# Nanobody variants against the ribonuclease P protein

The target is the protein component of bacterial ribonuclease P.

Target sequence: MPSQCFSKVRRLRRRGEFKRVFDLALRTHGRFLSVLMAPNEMGASRLGIVASRKLGDAVRRNRAKRLIREVFRKSSPLLFKSAVDLVVIPRRELFDATYPSLENDFLSAVKRCVARLPADGTR

Starting nanobody, numbered sequentially rather than by an antibody scheme: EVQLVESGGGLVQPGRSLTLSCAASGFTVGDSFMGWYRQAPGKQRELVAAIMDGMTAYADSVKGRFTISRDNAKNSIYLQMNSLRPEDTALYYCAAEDFIDDGKRYWGQGTQVTVSS

A model of the two together, with the target as the first chain:
């Protein structure tokens, strides 16, 4: 069943929500970011971002988070057949990306994860 | 080159405790994903505990008994295993996943934990 709410994006905020993604995630690595994806039962897709301190100071990490939120916000809801929890981890090379290259990298990584989701990704 | 070296396994009686250690080299433990997995004979390797960015996660079967921790100065993670049971008998592996630079998962050689009377 496709997600019932493609028009809104929710953030992963709780420790337990990230744990579920870590436990179940399909993982893929793009040039600029890594993506972990797991189906959820919440009716809407959610985004979490983990920006490592290895990336730099808070200003750099917040810039990375802002770029990833924008790319996710602009992504077509048609990429998801059902609601998913998505954790995105910026790679060091992200700061060298143009916005179009980052967007393409994100979409490619997401499509590879979607292709590996179980056929029955709903309840 | 990333290397993970586990230690601290052994034979213990039910109800006792052990501490496993995993020393990393070629990899900074800090904010990266690290975890402990275990594999009992004839079973698939399963996640026991994980730590990333200050968040921890545990398998239901060990929750309340096991604690994962990190020591950045020693570039190591630990697994404190309390109230050990025979079903905890397994080869325990340290794992690290580098989401930042190379996107690969690295494994240690494993350390055996045997819980029996």
């Amino acid at each position: 069943m496709p997600s019932q709410c493609f028009s809104k994006v929710r953030r992963l905020r709780r420790r337990g929500e990230f744990k579920r993604v870590f436990d179940l995630a399909l993982r893929t690595h793009g040039r600029f970011l890594s993506v972990l994806m797991a189906p959820n039962e919440m009716g809407a897709s959610r985004l979490g971002i983990v920006a490592s301190r290895k990336l730099g100071d808070a200003v750099r990490r917040n810039r990375a988070k802002r770029l990833i939120r924008e790319v996710f916000r602009k992504s077509s809801p048609l990429l998801f057949k059902s609601a998913v929890d998505l954790v995105v981890i910026p790679r060091r090379e992200l700061f060298d990306a143009t916005y179009p290259s980052l967007e393409n990298d994100f979409l490619s990584a997401v499509k590879r994860c979607v292709a590996r989701l179980p056929a029955d990704g709903t309840r | 080159e990333v290397q993970l070296v586990e230690s601290g396994g052994g034979l213990v009686q039910p109800g006792r405790s052990l501490t496993l250690s995993c020393a990393a080299s070629g990899f900074t433990v800090g904010d990266s994903f690290m975890g402990w997995y275990r594999q009992a004979p004839g079973k698939q390797r399963e996640l026991v505990a994980a730590i990333m960015d200050g968040m921890t996660a545990y398998a239901d079967s060990v929750k309340g008994r096991f604690t994962i921790s990190r020591d950045n100065a020693k570039n190591s993670i630990y697994l404190q295993m309390n109230s050990l049971r025979p079903e905890d008998t397994a080869l325990y592996y340290c794992a690290a996943e580098d989401f930042i630079d190379d996107g690969k998962r690295y494994w240690g050689q494993g350390t055996q934990v045997t819980v029996s009377s």

All structures and binding effects described here come from computation, not from experiment.

## The CDR2 and CDR3 loops

What does D102N do, when the binder's Asp102 only grazes the target's Arg91?

Result: Predicted binding is about the same, and the starting design remains the parent, the design on which variants are built. Asn102 also grazes Arg91, so the charge seems to matter little.

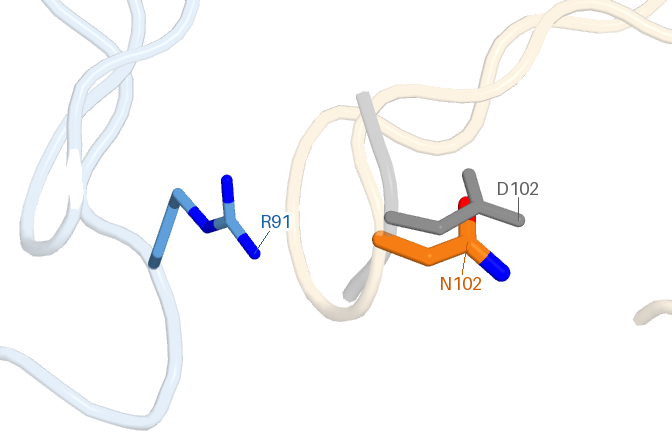
D102N beside target Arg91, with the old side chain gray, the new one orange and the target blue. Each close-up shows one of several predicted models, with close polar atoms joined by dashes; the discussion ignores those that don't recur across predictions.

What about G54D, A57I and I100L together? Gly54 has no steady partner, Ala57 rests on target Lys19, and Ile100 lies against target Ser52 and Arg92, sharing a backbone hydrogen bond with the latter.

Result: This variant is expected to be a weaker binder. It has no reliable placement on the target, and no single substitution can be blamed.

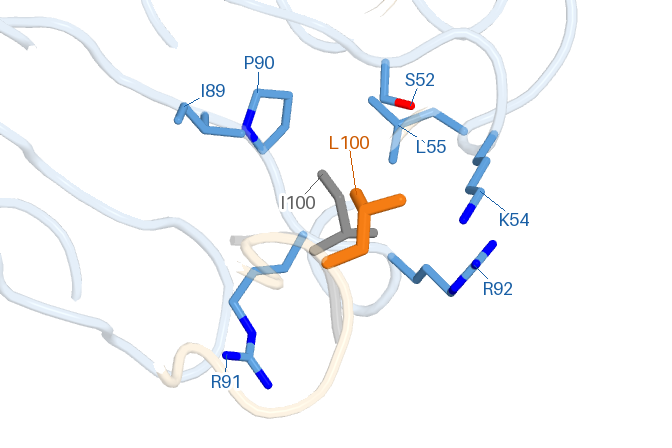
I100L among target Ser52, Lys54, Arg91 and Arg92.

How do M52F, M55W and D98E fare? Met52 touches target Phe22 and Val50, Met55 touches target Phe18, and Asp98 brushes target Lys54.

Result: A weaker binder is expected, with an uncertain binding mode. Rigid rings may fit this hydrophobic patch less well than flexible methionines.

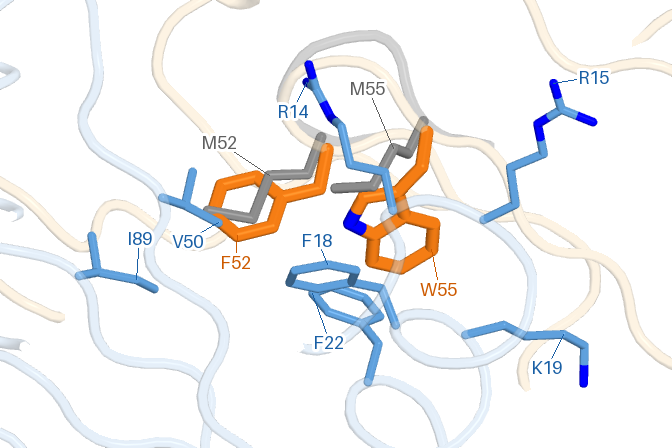
M55W and M52F near target Phe18, Phe22 and Val50.

What follows from D53Q, T56A and D98Y? Asp53 sits against target Val50, while Thr56 and Asp98 just reach target Arg15 and Lys54, respectively.

Result: The variant is expected to be a weaker binder, and its contacts are unresolved. Removing two acidic groups may reduce attraction to this basic surface.

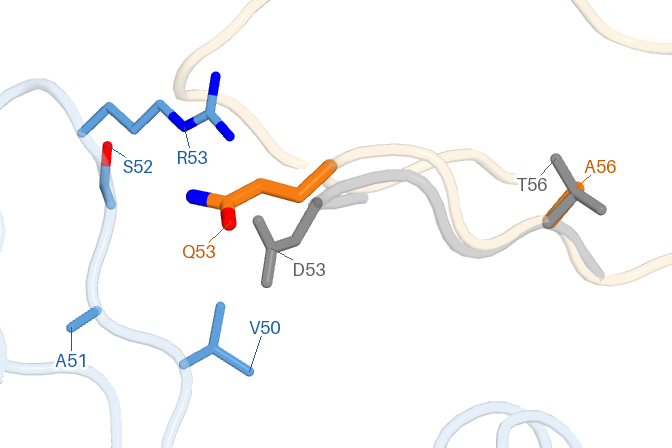
D53Q and T56A, laid onto the parent's pose, near target Val50 to Arg53.

## CDR3 and the target's strands

What does F99Y do alone? Phe99 nestles among target Arg27, His29, Ser34, Leu36 and Ile89, and its backbone hydrogen-bonds to Ser34.

Result: The expectation is a weaker binder, with no dependable pose. The added hydroxyl probably lacks room or a polar partner in this partly hydrophobic site.

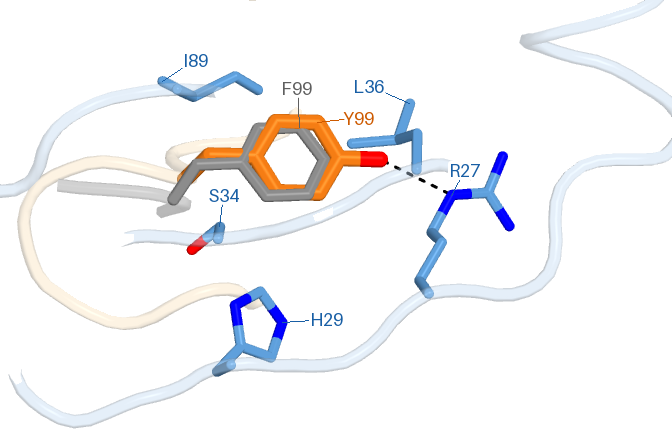
F99Y among target Arg27, His29, Ser34, Leu36 and Ile89.

And E97W, where Glu97 forms a salt bridge with target Arg27?

Result: This too is expected to be a weaker binder. Its placement is uncertain, but tryptophan cannot make the salt bridge and may crowd the site.

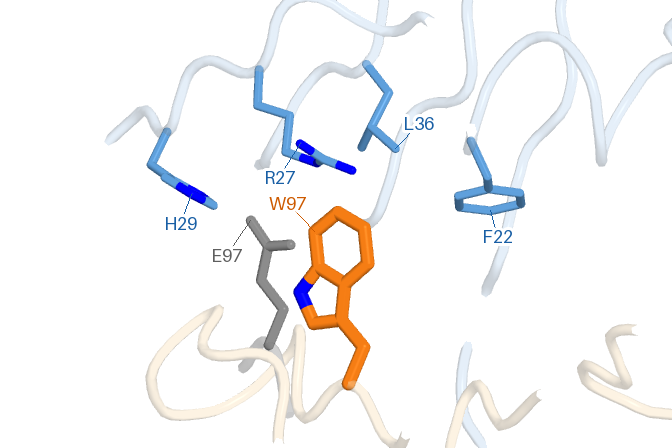
E97W near target Phe22, Arg27, His29 and Leu36.

## In and around CDR2

What does G54D do by itself, given that Gly54 makes no steady contact?

Result: Predicted binding is essentially unchanged, and the parent stays. Asp54 forms a salt bridge with target Arg14, and binder Phe99 gains contact with target Phe22, without net benefit. The earlier loss with G54D therefore probably involves A57I or I100L.

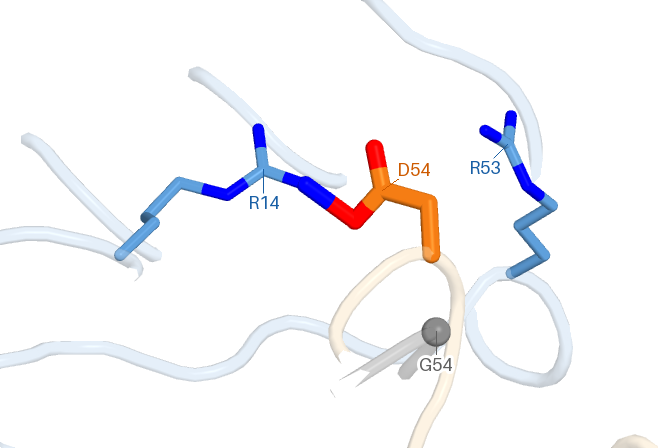
G54D with target Arg14 and Arg53.

How does G54Q fare at the same unengaged glycine?

Result: A similar binder is expected, so glycine stays. Gln54 only skims target Arg53, apparently adding little.

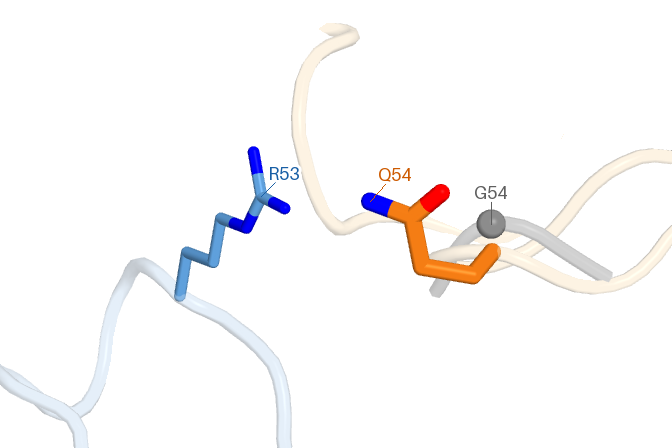
G54Q near target Arg53, with the parent laid onto the new pose.

What comes of T56I, A57L and Y58R? Thr56 grazes target Arg15, Ala57 rests on target Lys19, and the backbone of Tyr58 hydrogen-bonds to that lysine.

Result: This variant is expected to be a stronger binder and becomes the parent. Leu57 reaches target Phe22 as well as Lys19, while Ile56 still grazes Arg15 and Arg58 only brushes Lys19. Leucine's added hydrophobic contact is a plausible cause, though it is not tested alone.

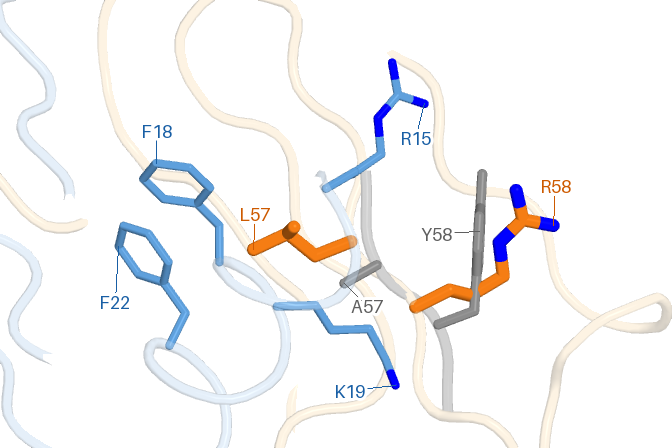
A57L and Y58R beside target Arg15, Phe18, Lys19 and Phe22.

What about D53W, M55W and E97D? In this parent, Asp53 lightly touches target Ala51, Ser52 and Arg53, and Met55 lies on target Arg15 and Phe18. Glu97 forms a salt bridge with target Arg27 and a hydrogen bond with target His29.

Result: A far weaker binder is expected, and no clear binding mode emerges. Two tryptophans may overcrowd CDR2, and the shorter Asp97 may fall short of glutamate's partners.

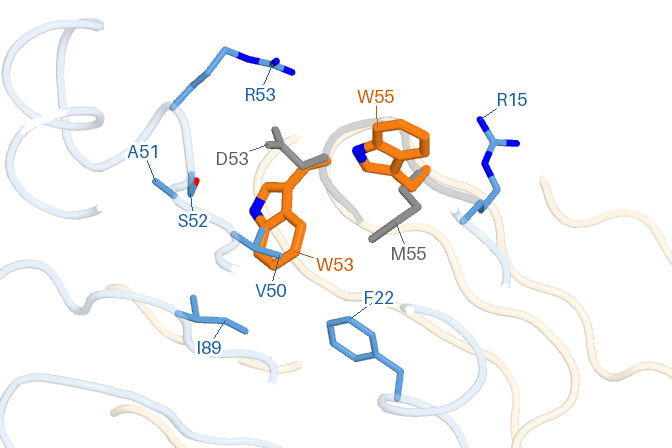
M55W and D53W, laid onto the parent's pose, near target Arg15, Phe22, Val50 and Arg53.

What does G54D do in the current parent, where Gly54 just reaches target Arg15?

Result: It is expected to be a far stronger binder and is carried forward. Asp54 itself only grazes Arg15, but binder Leu57 gains contact with target Phe18. Since the same substitution is neutral in the starting design, its value seems to depend on the changes at positions 56 to 58. Perhaps aspartate settles the loop in a shape that suits Leu57.

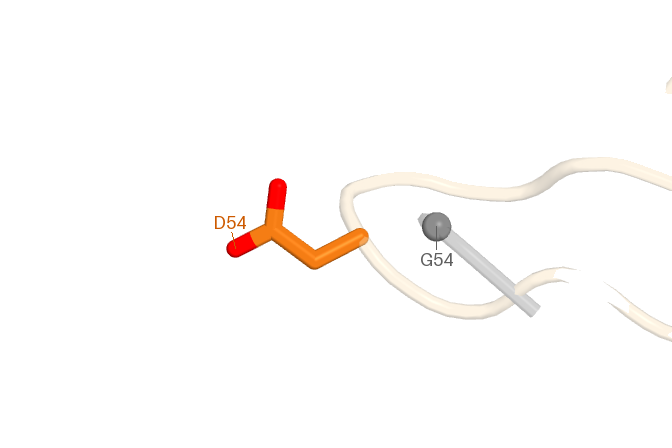
G54D, with no target residue close enough to draw.

## The CDR3 tip and neighbouring loops

How do F99W, D101Q and R105W fare? Phe99 contacts target Phe22, His29, Ser34, Leu36 and Ile89. Asp101 forms salt bridges with target Lys54 and Arg92, and Arg105 lies against the like-charged target Arg27.

Result: The variant is expected to be a far weaker binder and cannot be placed reliably. An oversized ring and the loss of Asp101's charge could outweigh any relief of repulsion at position 105.

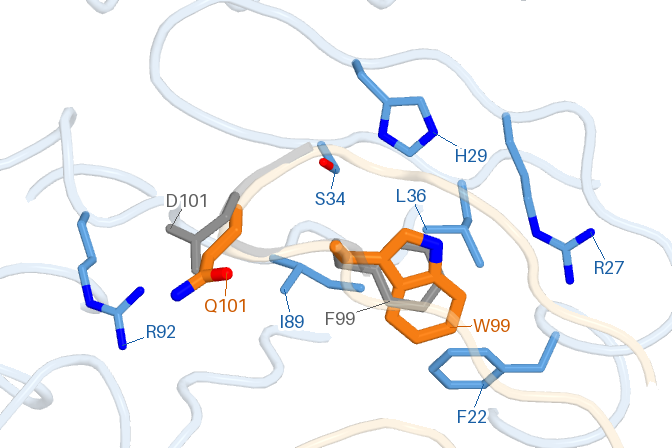
F99W and D101Q near target Phe22, His29, Leu36, Ile89 and Arg92.

What does D102S do, with Asp102 still grazing target Arg91?

Result: A stronger binder is expected, and this becomes the parent. Ser102 touches Arg91 just as lightly, so the contacts do not explain the gain. Asparagine makes no difference in the starting design, which suggests that removing the charge is not enough.

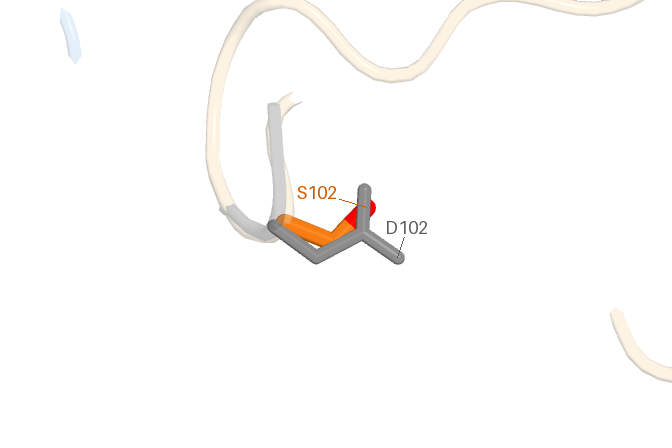
D102S, with no target residue near enough to show.

What follows from D31W, L57D and F99T? Asp31 in CDR1 leans on target Lys54, Leu57 covers target Arg15, Phe18, Lys19 and Phe22, and Phe99 fills its site by target Leu36 and Ile89.

Result: This is expected to be a far weaker binder, with no trustworthy pose. Making two well-packed hydrophobic side chains polar probably removes much of the interface, while the part played by Trp31 is unknown.

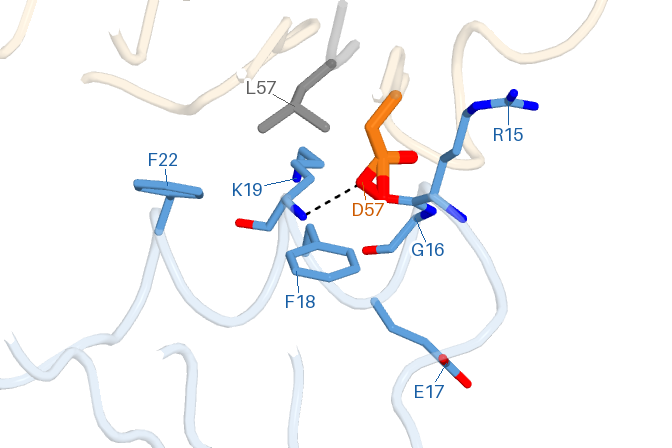
L57D beside target Arg15, Phe18, Lys19 and Phe22.

What about M55D, I56D and R58K? Met55 lies against target Arg15, Phe22 and Val50, while Ile56 and Arg58 skim target Arg15 and Lys19, respectively.

Result: Again a far weaker binder is expected. Asp55 merely brushes target Arg53, Asp56 brushes target Ala51 and Ser52, and the Lys58 backbone hydrogen-bonds to Arg15. Binder Leu57 gives up Arg15 and Lys19 to binder Ala59. The loop appears to shift, possibly because the hydrophobic patch accommodates charge poorly.

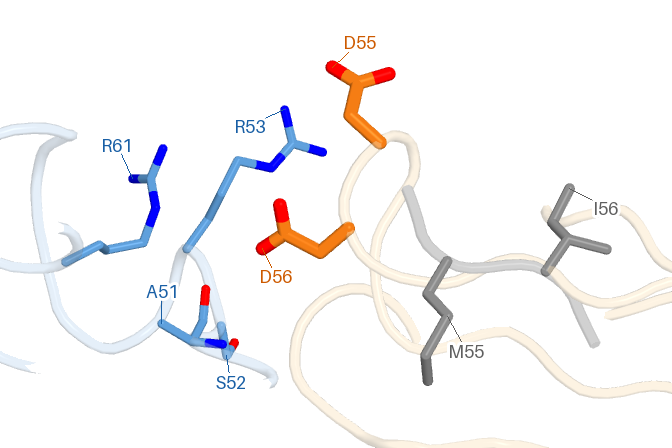
M55D and I56D near target Ala51, Ser52, Arg53 and Arg61, with the parent laid onto the new pose.

What do R58Y, S102N and G103P do? Arg58 and Ser102 lightly touch target Lys19 and Arg91, respectively, and the Gly103 backbone hydrogen-bonds to target His29.

Result: Binding is expected to be about equal, and the parent stays. Tyr58 grazes Lys19, Asn102 has no steady partner, and Pro103 rests on His29 and Arg91. That packing may offset losses nearby: binder Phe99 no longer packs against target Ser34, and binder Ile100 loses its backbone bond to target Arg92.

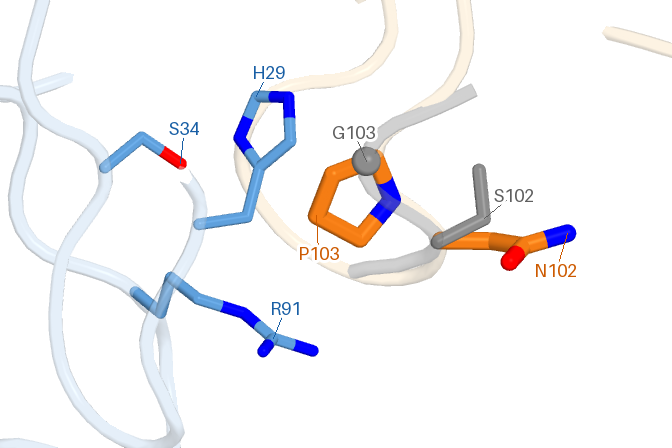
G103P and S102N near target His29, Ser34 and Arg91.

## The whole interface

The best design carries G54D, T56I, A57L, Y58R and D102S, and is expected to be a far stronger binder than the start.

Its sequence: EVQLVESGGGLVQPGRSLTLSCAASGFTVGDSFMGWYRQAPGKQRELVAAIMDDMILRADSVKGRFTISRDNAKNSIYLQMNSLRPEDTALYYCAAEDFIDSGKRYWGQGTQVTVSS

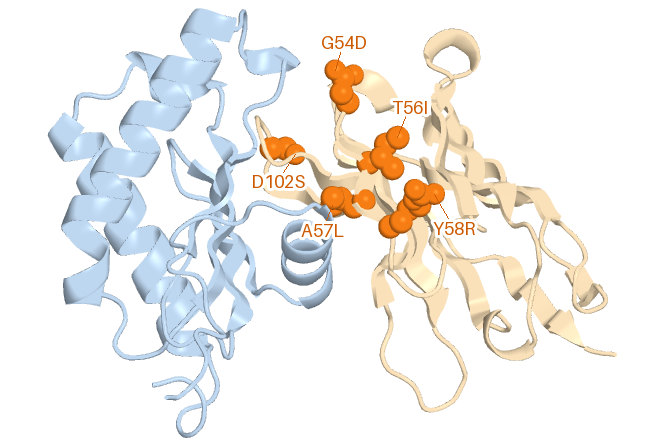
The final complex, with the target pale blue, the binder pale orange and the changed side chains as orange spheres.

What does this target want from a binder? The predictions favor two hydrophobic anchors. In CDR2, flexible Met55 and aliphatic Leu57 cover the helical face around target Phe18 and Phe22. In CDR3, the plain ring of Phe99 sits by target Leu36 and Ile89, with Ile100 alongside bonding backbone to backbone with target Arg92.

Acidic side chains suit the basic surroundings. In the final model, binder Asp54 pairs with target Arg53, Glu97 with target Arg27, and Asp101 with target Lys54 and Arg92. Asp54 helps only in the variant that also has Ile56, Leu57 and Arg58, and serine is favored at binder position 102.

The predictions disfavor tyrosine at binder position 99 and tryptophan at 97. Less certainly, since these come only in combinations, they disfavor bulky rings at 52, 53 and 55, acids at 55 to 57, tryptophan or threonine at 99, and loss of the charge at 101.